# A nanobody against a bacterial polymorphic toxin type 50 domain

The target was a bacterial polymorphic toxin type 50 domain-containing protein, possibly just one domain of it.

Target sequence: STTVHEGRQGKHIPGHNNYLPGRSIFNGTVKDAQALIDKFTGKGRKISDDKERVDFGKVIGKFHDRDTGKYYDTTVGIIHYSKDGTHIVPQKPNNWEDIK

Starting nanobody, numbered sequentially rather than by an antibody scheme: QVQLVESGGGVVQTGDSLMLSCTVSGHIPGLNVMGWFRQTPRKQREFVAAIMVKSDTTIYGNSVKGRFTVSRDNAKNMVYLRMNSLKPEDTAVYFCAVNGLVETSSGGLVDKYYWGQGTQVTVSS

Modelled complex:
Amino acid sequence: STTVHEGRQGKHIPGHNNYLPGRSIFNGTVKDAQALIDKFTGKGRKISDDKERVDFGKVIGKFHDRDTGKYYDTTVGIIHYSKDGTHIVPQKPNNWEDIK
Amino acid sequence: QVQLVESGGGVVQTGDSLMLSCTVSGHIPGLNVMGWFRQTPRKQREFVAAIMVKSDTTIYGNSVKGRFTVSRDNAKNMVYLRMNSLKPEDTAVYFCAVNGLVETSSGGLVDKYYWGQGTQVTVSS
């Protein structure tokens, strides 16, 4: 299913009840995540059976670098697929080696 | 054993300020985040504020931004929440929380959250 799992997506959204600090931040609401998944599912690079790397072409959130504790804007995310739904986790931007 | 002990809660009036403290004892592998959540009987747990241990970057919930400040004392292993301009809707049990973030052998990330018992803050009109 490509329906967004609200609880899992919410762990990345600071305004959501399920938010857990220390993770990458998704910009927007669960509805915004659904819109991105509807538009981009299947159009990225499959990195495993249940994960797809997508460049969404606009800043979708902030990647949290756990080594430094800093956040970086990114256009890139991983779509996680499961039986219970999907969610987007913002990921290292494409120019990571230049900005780290 | 990891223990988190909150202090500083109480009954105050609208417009007052209050500072909460949390003492963290014990070893937390990969200590990453220290922060605060709150809970009322009617609502699910709500994120309040957090500070990233490595960068001191702070993150605030929308309802408290501009009024609350999170900080920490590295040497004392403490985290604080200064609450200004308190409103009746800030009434809640406030929980200190910390997490550690470690890599698994497969390269994934595992986080573990530790929670205090909570301290009551009541804001009268």

Every structure and outcome here reflects a computed prediction of the interface, and none was measured at the bench.

## The CDR2 and CDR3 loops

The first mutant, S55A+D111E+Y113M, seemed to hurt predicted binding badly. In the starting nanobody, S55 in CDR2 hydrogen-bonded to the backbone of target G69. In CDR3, D111 formed a salt bridge with target R23, while Y113 lay against target L20 and hydrogen-bonded to the P21 backbone. The mutant could not be placed reliably on the target. Losing the serine and tyrosine hydroxyls might have been costly, but I couldn't blame any single change.

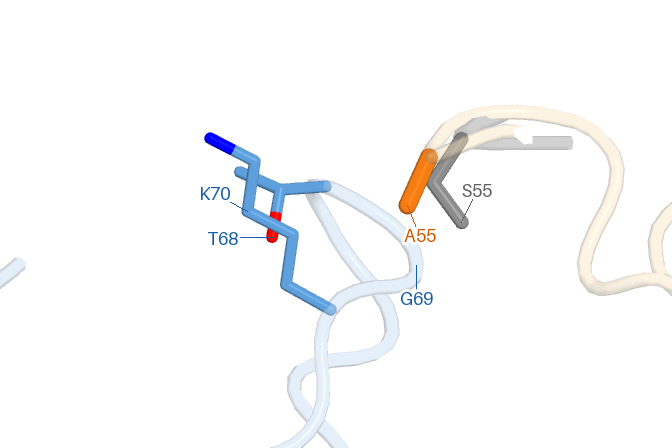
S55A near target T68, G69 and K70, with the old side chain gray, the new one orange and the target's residues blue. These views use one predicted model apiece and draw its polar contacts as dashes; some don't hold up in repeat predictions, and the text doesn't count them.

What M52I did to predicted binding was strengthen it, making this the best design so far. The CDR2 methionine had touched target G22 and Y71; isoleucine kept Y71 and traded G22 for G69. A branched, less flexible side chain may have sat more snugly against that strand surface, where glycine leaves the backbone exposed.

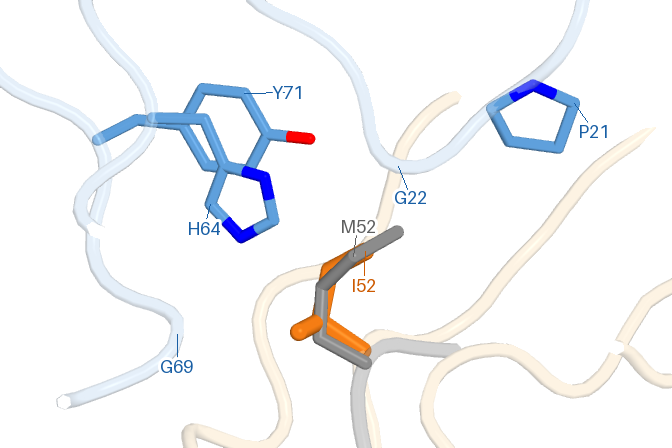
M52I with target P21, G22, H64, G69 and Y71.

I'd call S106G neutral for modelled binding, and it was not kept. Neither serine nor glycine at this CDR3 position made a lasting contact with the target, so there was presumably little to gain or lose.

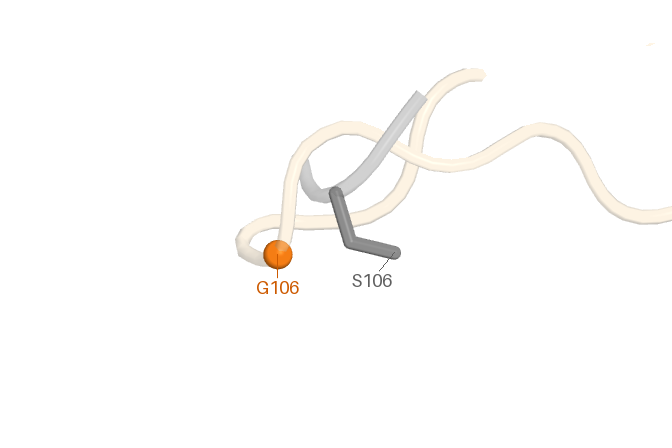
S106G, with no target residue close enough to be drawn.

The S55W change appeared to do serious harm to predicted binding. Serine had nestled against target G69 and K70 while hydrogen-bonding to the G69 backbone, and with tryptophan no dependable pose emerged. My reading was that a large indole could not reproduce such a close approach to the target's main chain.

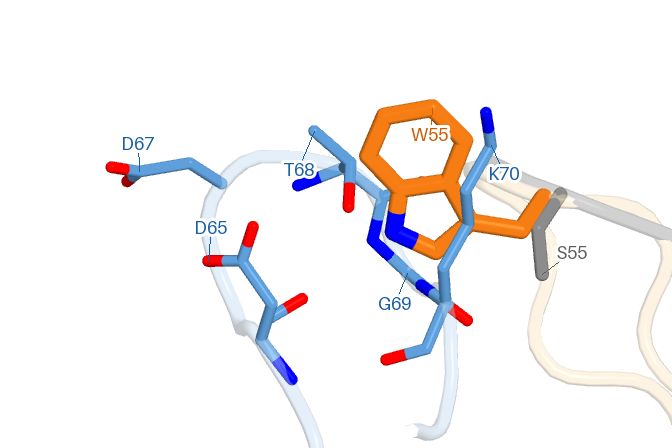
S55W laid onto the earlier design's pose, with target D65, D67, T68, G69 and K70.

The effect of I52V+T57L+N99E was to strengthen computed binding, and all three changes went into the best design so far. In CDR2, V52 kept target G69 but lost Y71, while L57 rested on Y71 as threonine had. In CDR3, N99 had only grazed target P21, whereas E99 formed salt bridges with R23 and R66.

CDR1 engaged too: the G30 backbone hydrogen-bonded to target R66, and N32 to target H64 and the G22 backbone. Meanwhile, binder K54 lost its hydrogen bond to the R66 backbone, and binder I59 left target P14 and Y71. An acid between arginines and a leucine on an aromatic ring both made chemical sense, but this mutant could not apportion the credit.

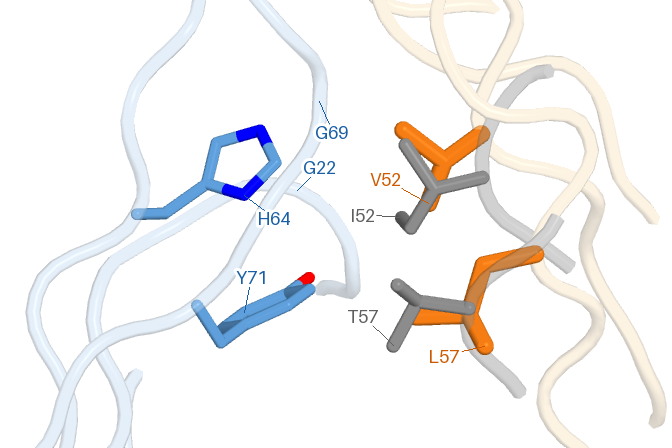
I52V and T57L with target G22, H64, G69 and Y71.

## CDR3 beside L20 and R66

I'd call G100Q+D111Y+Y113F a heavy loser for predicted binding. Binder G100 had brushed target R66, and glutamine found no steady partner. D111, by now paired with R66, gave up that salt bridge for a tyrosine lying against R23. F113 still touched target L20 but, lacking a hydroxyl, no longer bonded to the P21 backbone. The CDR1 hydrogen bonds also vanished. Binder K54 regained the R66 backbone and L109 reached R66, apparently too little to offset the combined losses.

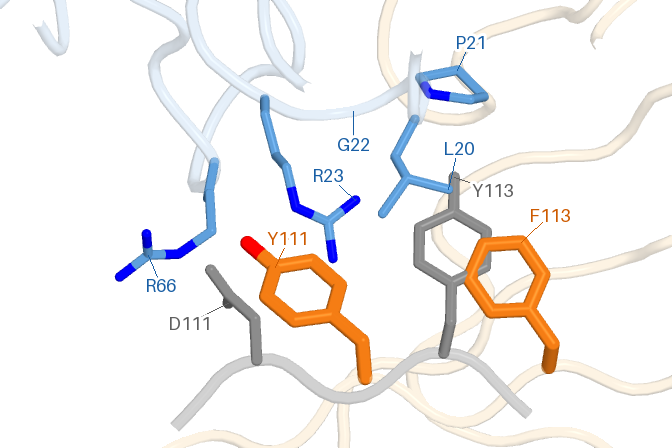
D111Y and Y113F with target L20, P21, G22, R23 and R66.

The L101R change seemed to do nothing to modelled binding, so leucine stayed. Both side chains lay against target R66, although arginine brought a like charge close and binder G30 lost its hydrogen bond. Perhaps arginine's aliphatic stem stood in for leucine, but the contacts didn't explain why the drawbacks cost so little.

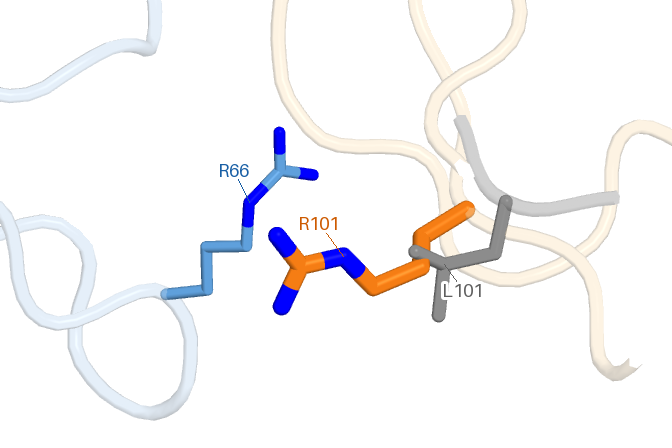
L101R beside target R66.

What Y113V did to predicted binding was weaken it sharply. Valine kept neither tyrosine's contact with target L20 nor its hydrogen bond to the P21 backbone. Elsewhere, framework residue F37 came off target P21, and binder N32 lost H64. Valine was probably too short to reach the loop, which then sat less securely against the nanobody.

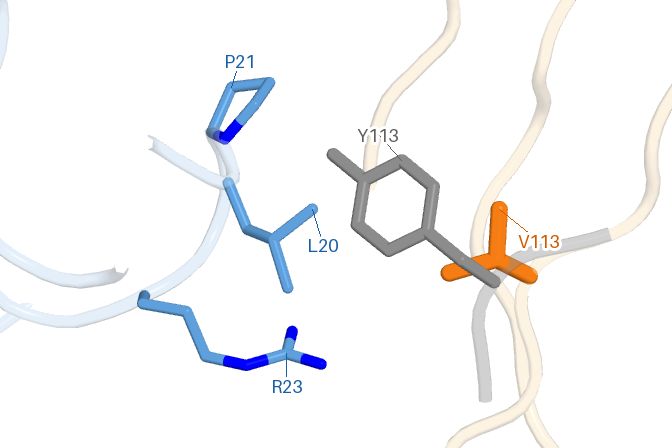
Y113V with target L20, P21 and R23.

I'd count G100D a loser for computed binding. An acid near target R66 might sound attractive, but where glycine had made glancing contact, aspartate held on to nothing. Binder G30 and N32 lost their hydrogen bonds and K54 recovered its own, just as in the mutant containing G100Q. That recurrence suggested a side chain here disturbs the way CDR1 meets the target.

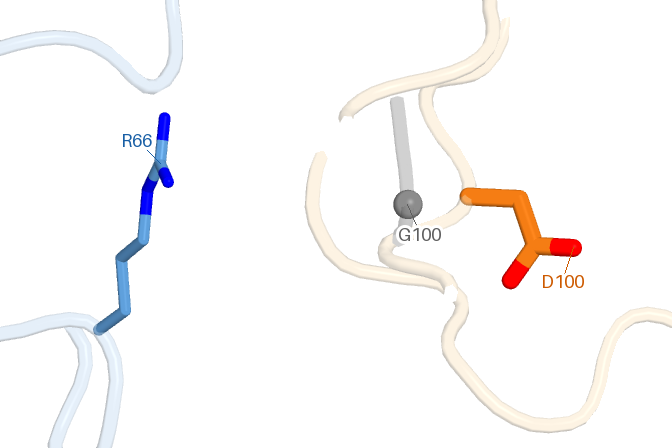
G100D beside target R66.

## CDR2 along T68 and G69

The K54S change looked very damaging to predicted binding. The binder's lysine had leaned on target T68, and the serine mutant yielded no trustworthy placement. Serine may have been too short to cover that loop, though so modest a contact hardly explained the size of the drop.

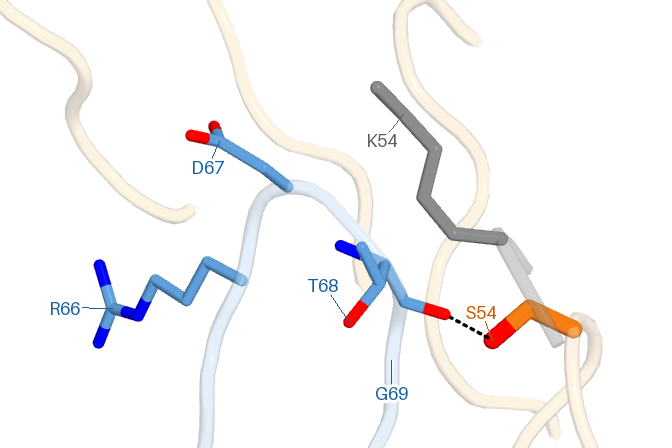
K54S with target R66, D67, T68 and G69.

What V52Q did to modelled binding was weaken it greatly. Valine had sat against target G69, whereas glutamine left the complex without a convincing pose. I inferred that this spot suited a compact hydrocarbon better than a flexible amide needing hydrogen-bond partners.

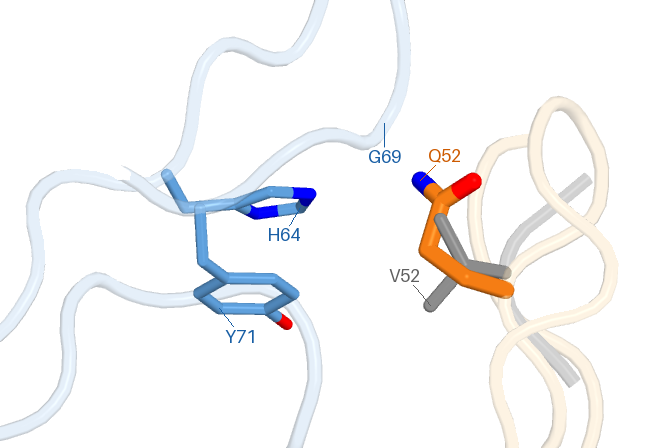
V52Q with target H64, G69 and Y71.

I'd call V52I a winner for predicted binding, and it became the best design so far. Isoleucine touched target G69 just as valine had, and binder N32 actually lost its bond to H64, so the contacts offered no clear reason. The extra carbon may simply have filled the space better. The result also implied that the earlier gain from I52V+T57L+N99E came from T57L, N99E or both.

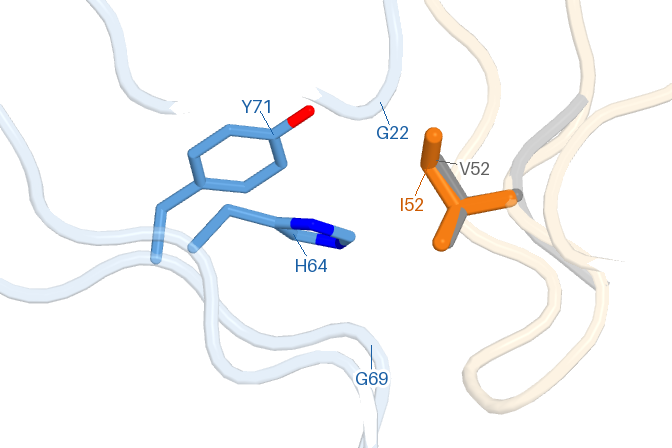
V52I with target G22, H64, G69 and Y71.

The S55R change seemed to hurt computed binding. Arginine lay against target G69 and K70, but it gave up serine's backbone hydrogen bond and put a positive charge beside that lysine. Binder N32 regained H64 and E99 picked up a salt bridge with R66, without making up the difference. Taken with tryptophan, this suggested that the position needed serine's small size and hydroxyl.

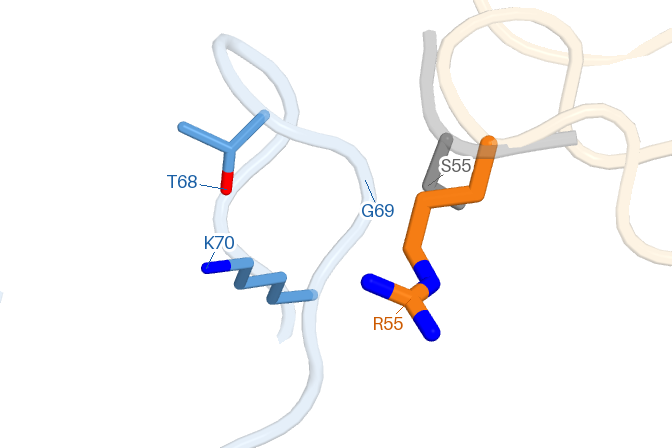
S55R with target T68, G69 and K70.

## Around P21 and R66

The effect of V33I on predicted binding was to weaken it severely. This CDR1 valine rested on target P21, and isoleucine reached G22 as well. Binder I52 gained Y71 and E99 gained R66, but N32 lost its hydrogen bond to the G22 backbone. The added bulk may have crowded a closely fitted loop; more contact did not mean a better prediction.

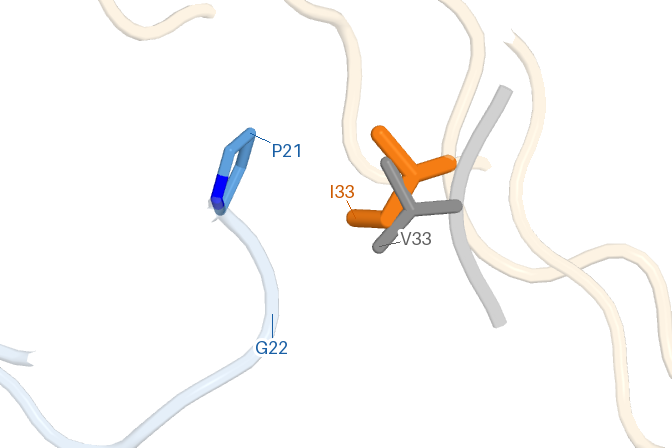
V33I with target P21 and G22.

I'd call Y113N a big loser for modelled binding. Asparagine preserved neither of tyrosine's contacts with target L20 and P21. Binder I59 returned to target Y71, but G30 and N32 let go of R66, and N32 also lost G22. Since a short polar residue fared as poorly as a short hydrophobic one, the ring's reach probably mattered.

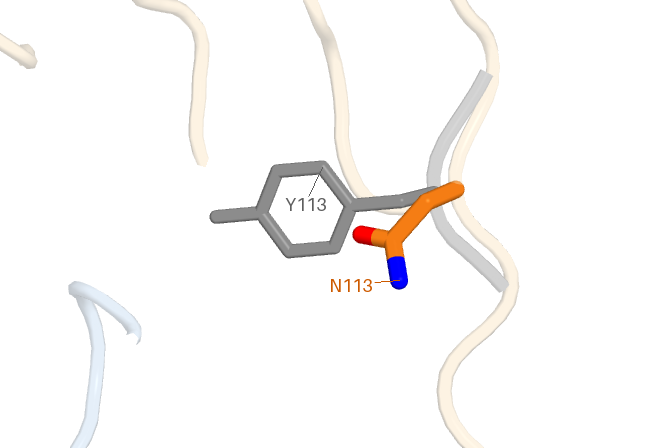
Y113N, with the old binder laid onto the new pose and no target residue close enough to be drawn.

The D111E change appeared to hurt predicted binding. Glutamate kept aspartate's salt bridge with target R66, and binder E99 joined in, yet G30 lost its hydrogen bond to R66 and N32 its bond to G22. The longer acid may have held the arginine in a position less suited to CDR1.

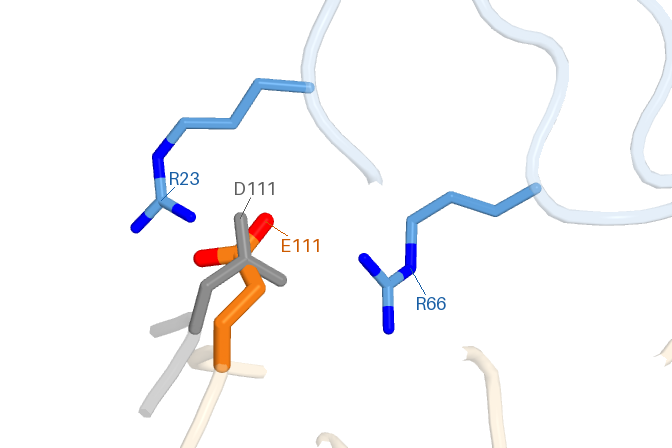
D111E with target R23 and R66.

## What the target wants

The best design overall carried M52I+T57L+N99E relative to the start. It was predicted to bind far better than the starting nanobody, though its modelled interface was only moderately certain.

Final sequence: QVQLVESGGGVVQTGDSLMLSCTVSGHIPGLNVMGWFRQTPRKQREFVAAIIVKSDLTIYGNSVKGRFTVSRDNAKNMVYLRMNSLKPEDTAVYFCAVEGLVETSSGGLVDKYYWGQGTQVTVSS

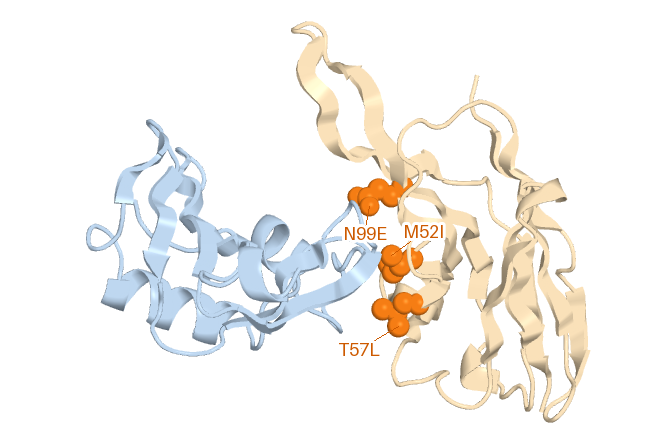
The final complex, with the target pale blue, the binder pale orange and the side chains that differ from the start as orange spheres.

The predictions favored a close hydrophobic cradle for the target's Y19–P21 loop, built from binder V33, F37, F47, A50, Y113 and W115. Of these, only 33 and 113 were varied. Position 33 preferred valine to the larger isoleucine, and 113 preferred tyrosine, which offered both a ring for L20 and a hydrogen bond to the P21 backbone.

Along target D67–Y71, they favored isoleucine at binder position 52, the long lysine at 54 and a small hydrogen-bonding serine at 55. Leucine at 57 covered Y71, though its benefit was never separated from that of E99.

Target R23 and R66 were best met by acids, glutamate at binder 99 and the shorter aspartate at 111. Glycine was favored at 100, apparently letting G30 and N32 hydrogen-bond to R66 and G22. Positions 101 and 106 tolerated the one substitution each received.

The predictions argued against extra bulk at 33 or 55, a polar amide at 52, short side chains at 54 or 113, and adding or lengthening an acid near R66 at the expense of the CDR1 hydrogen bonds.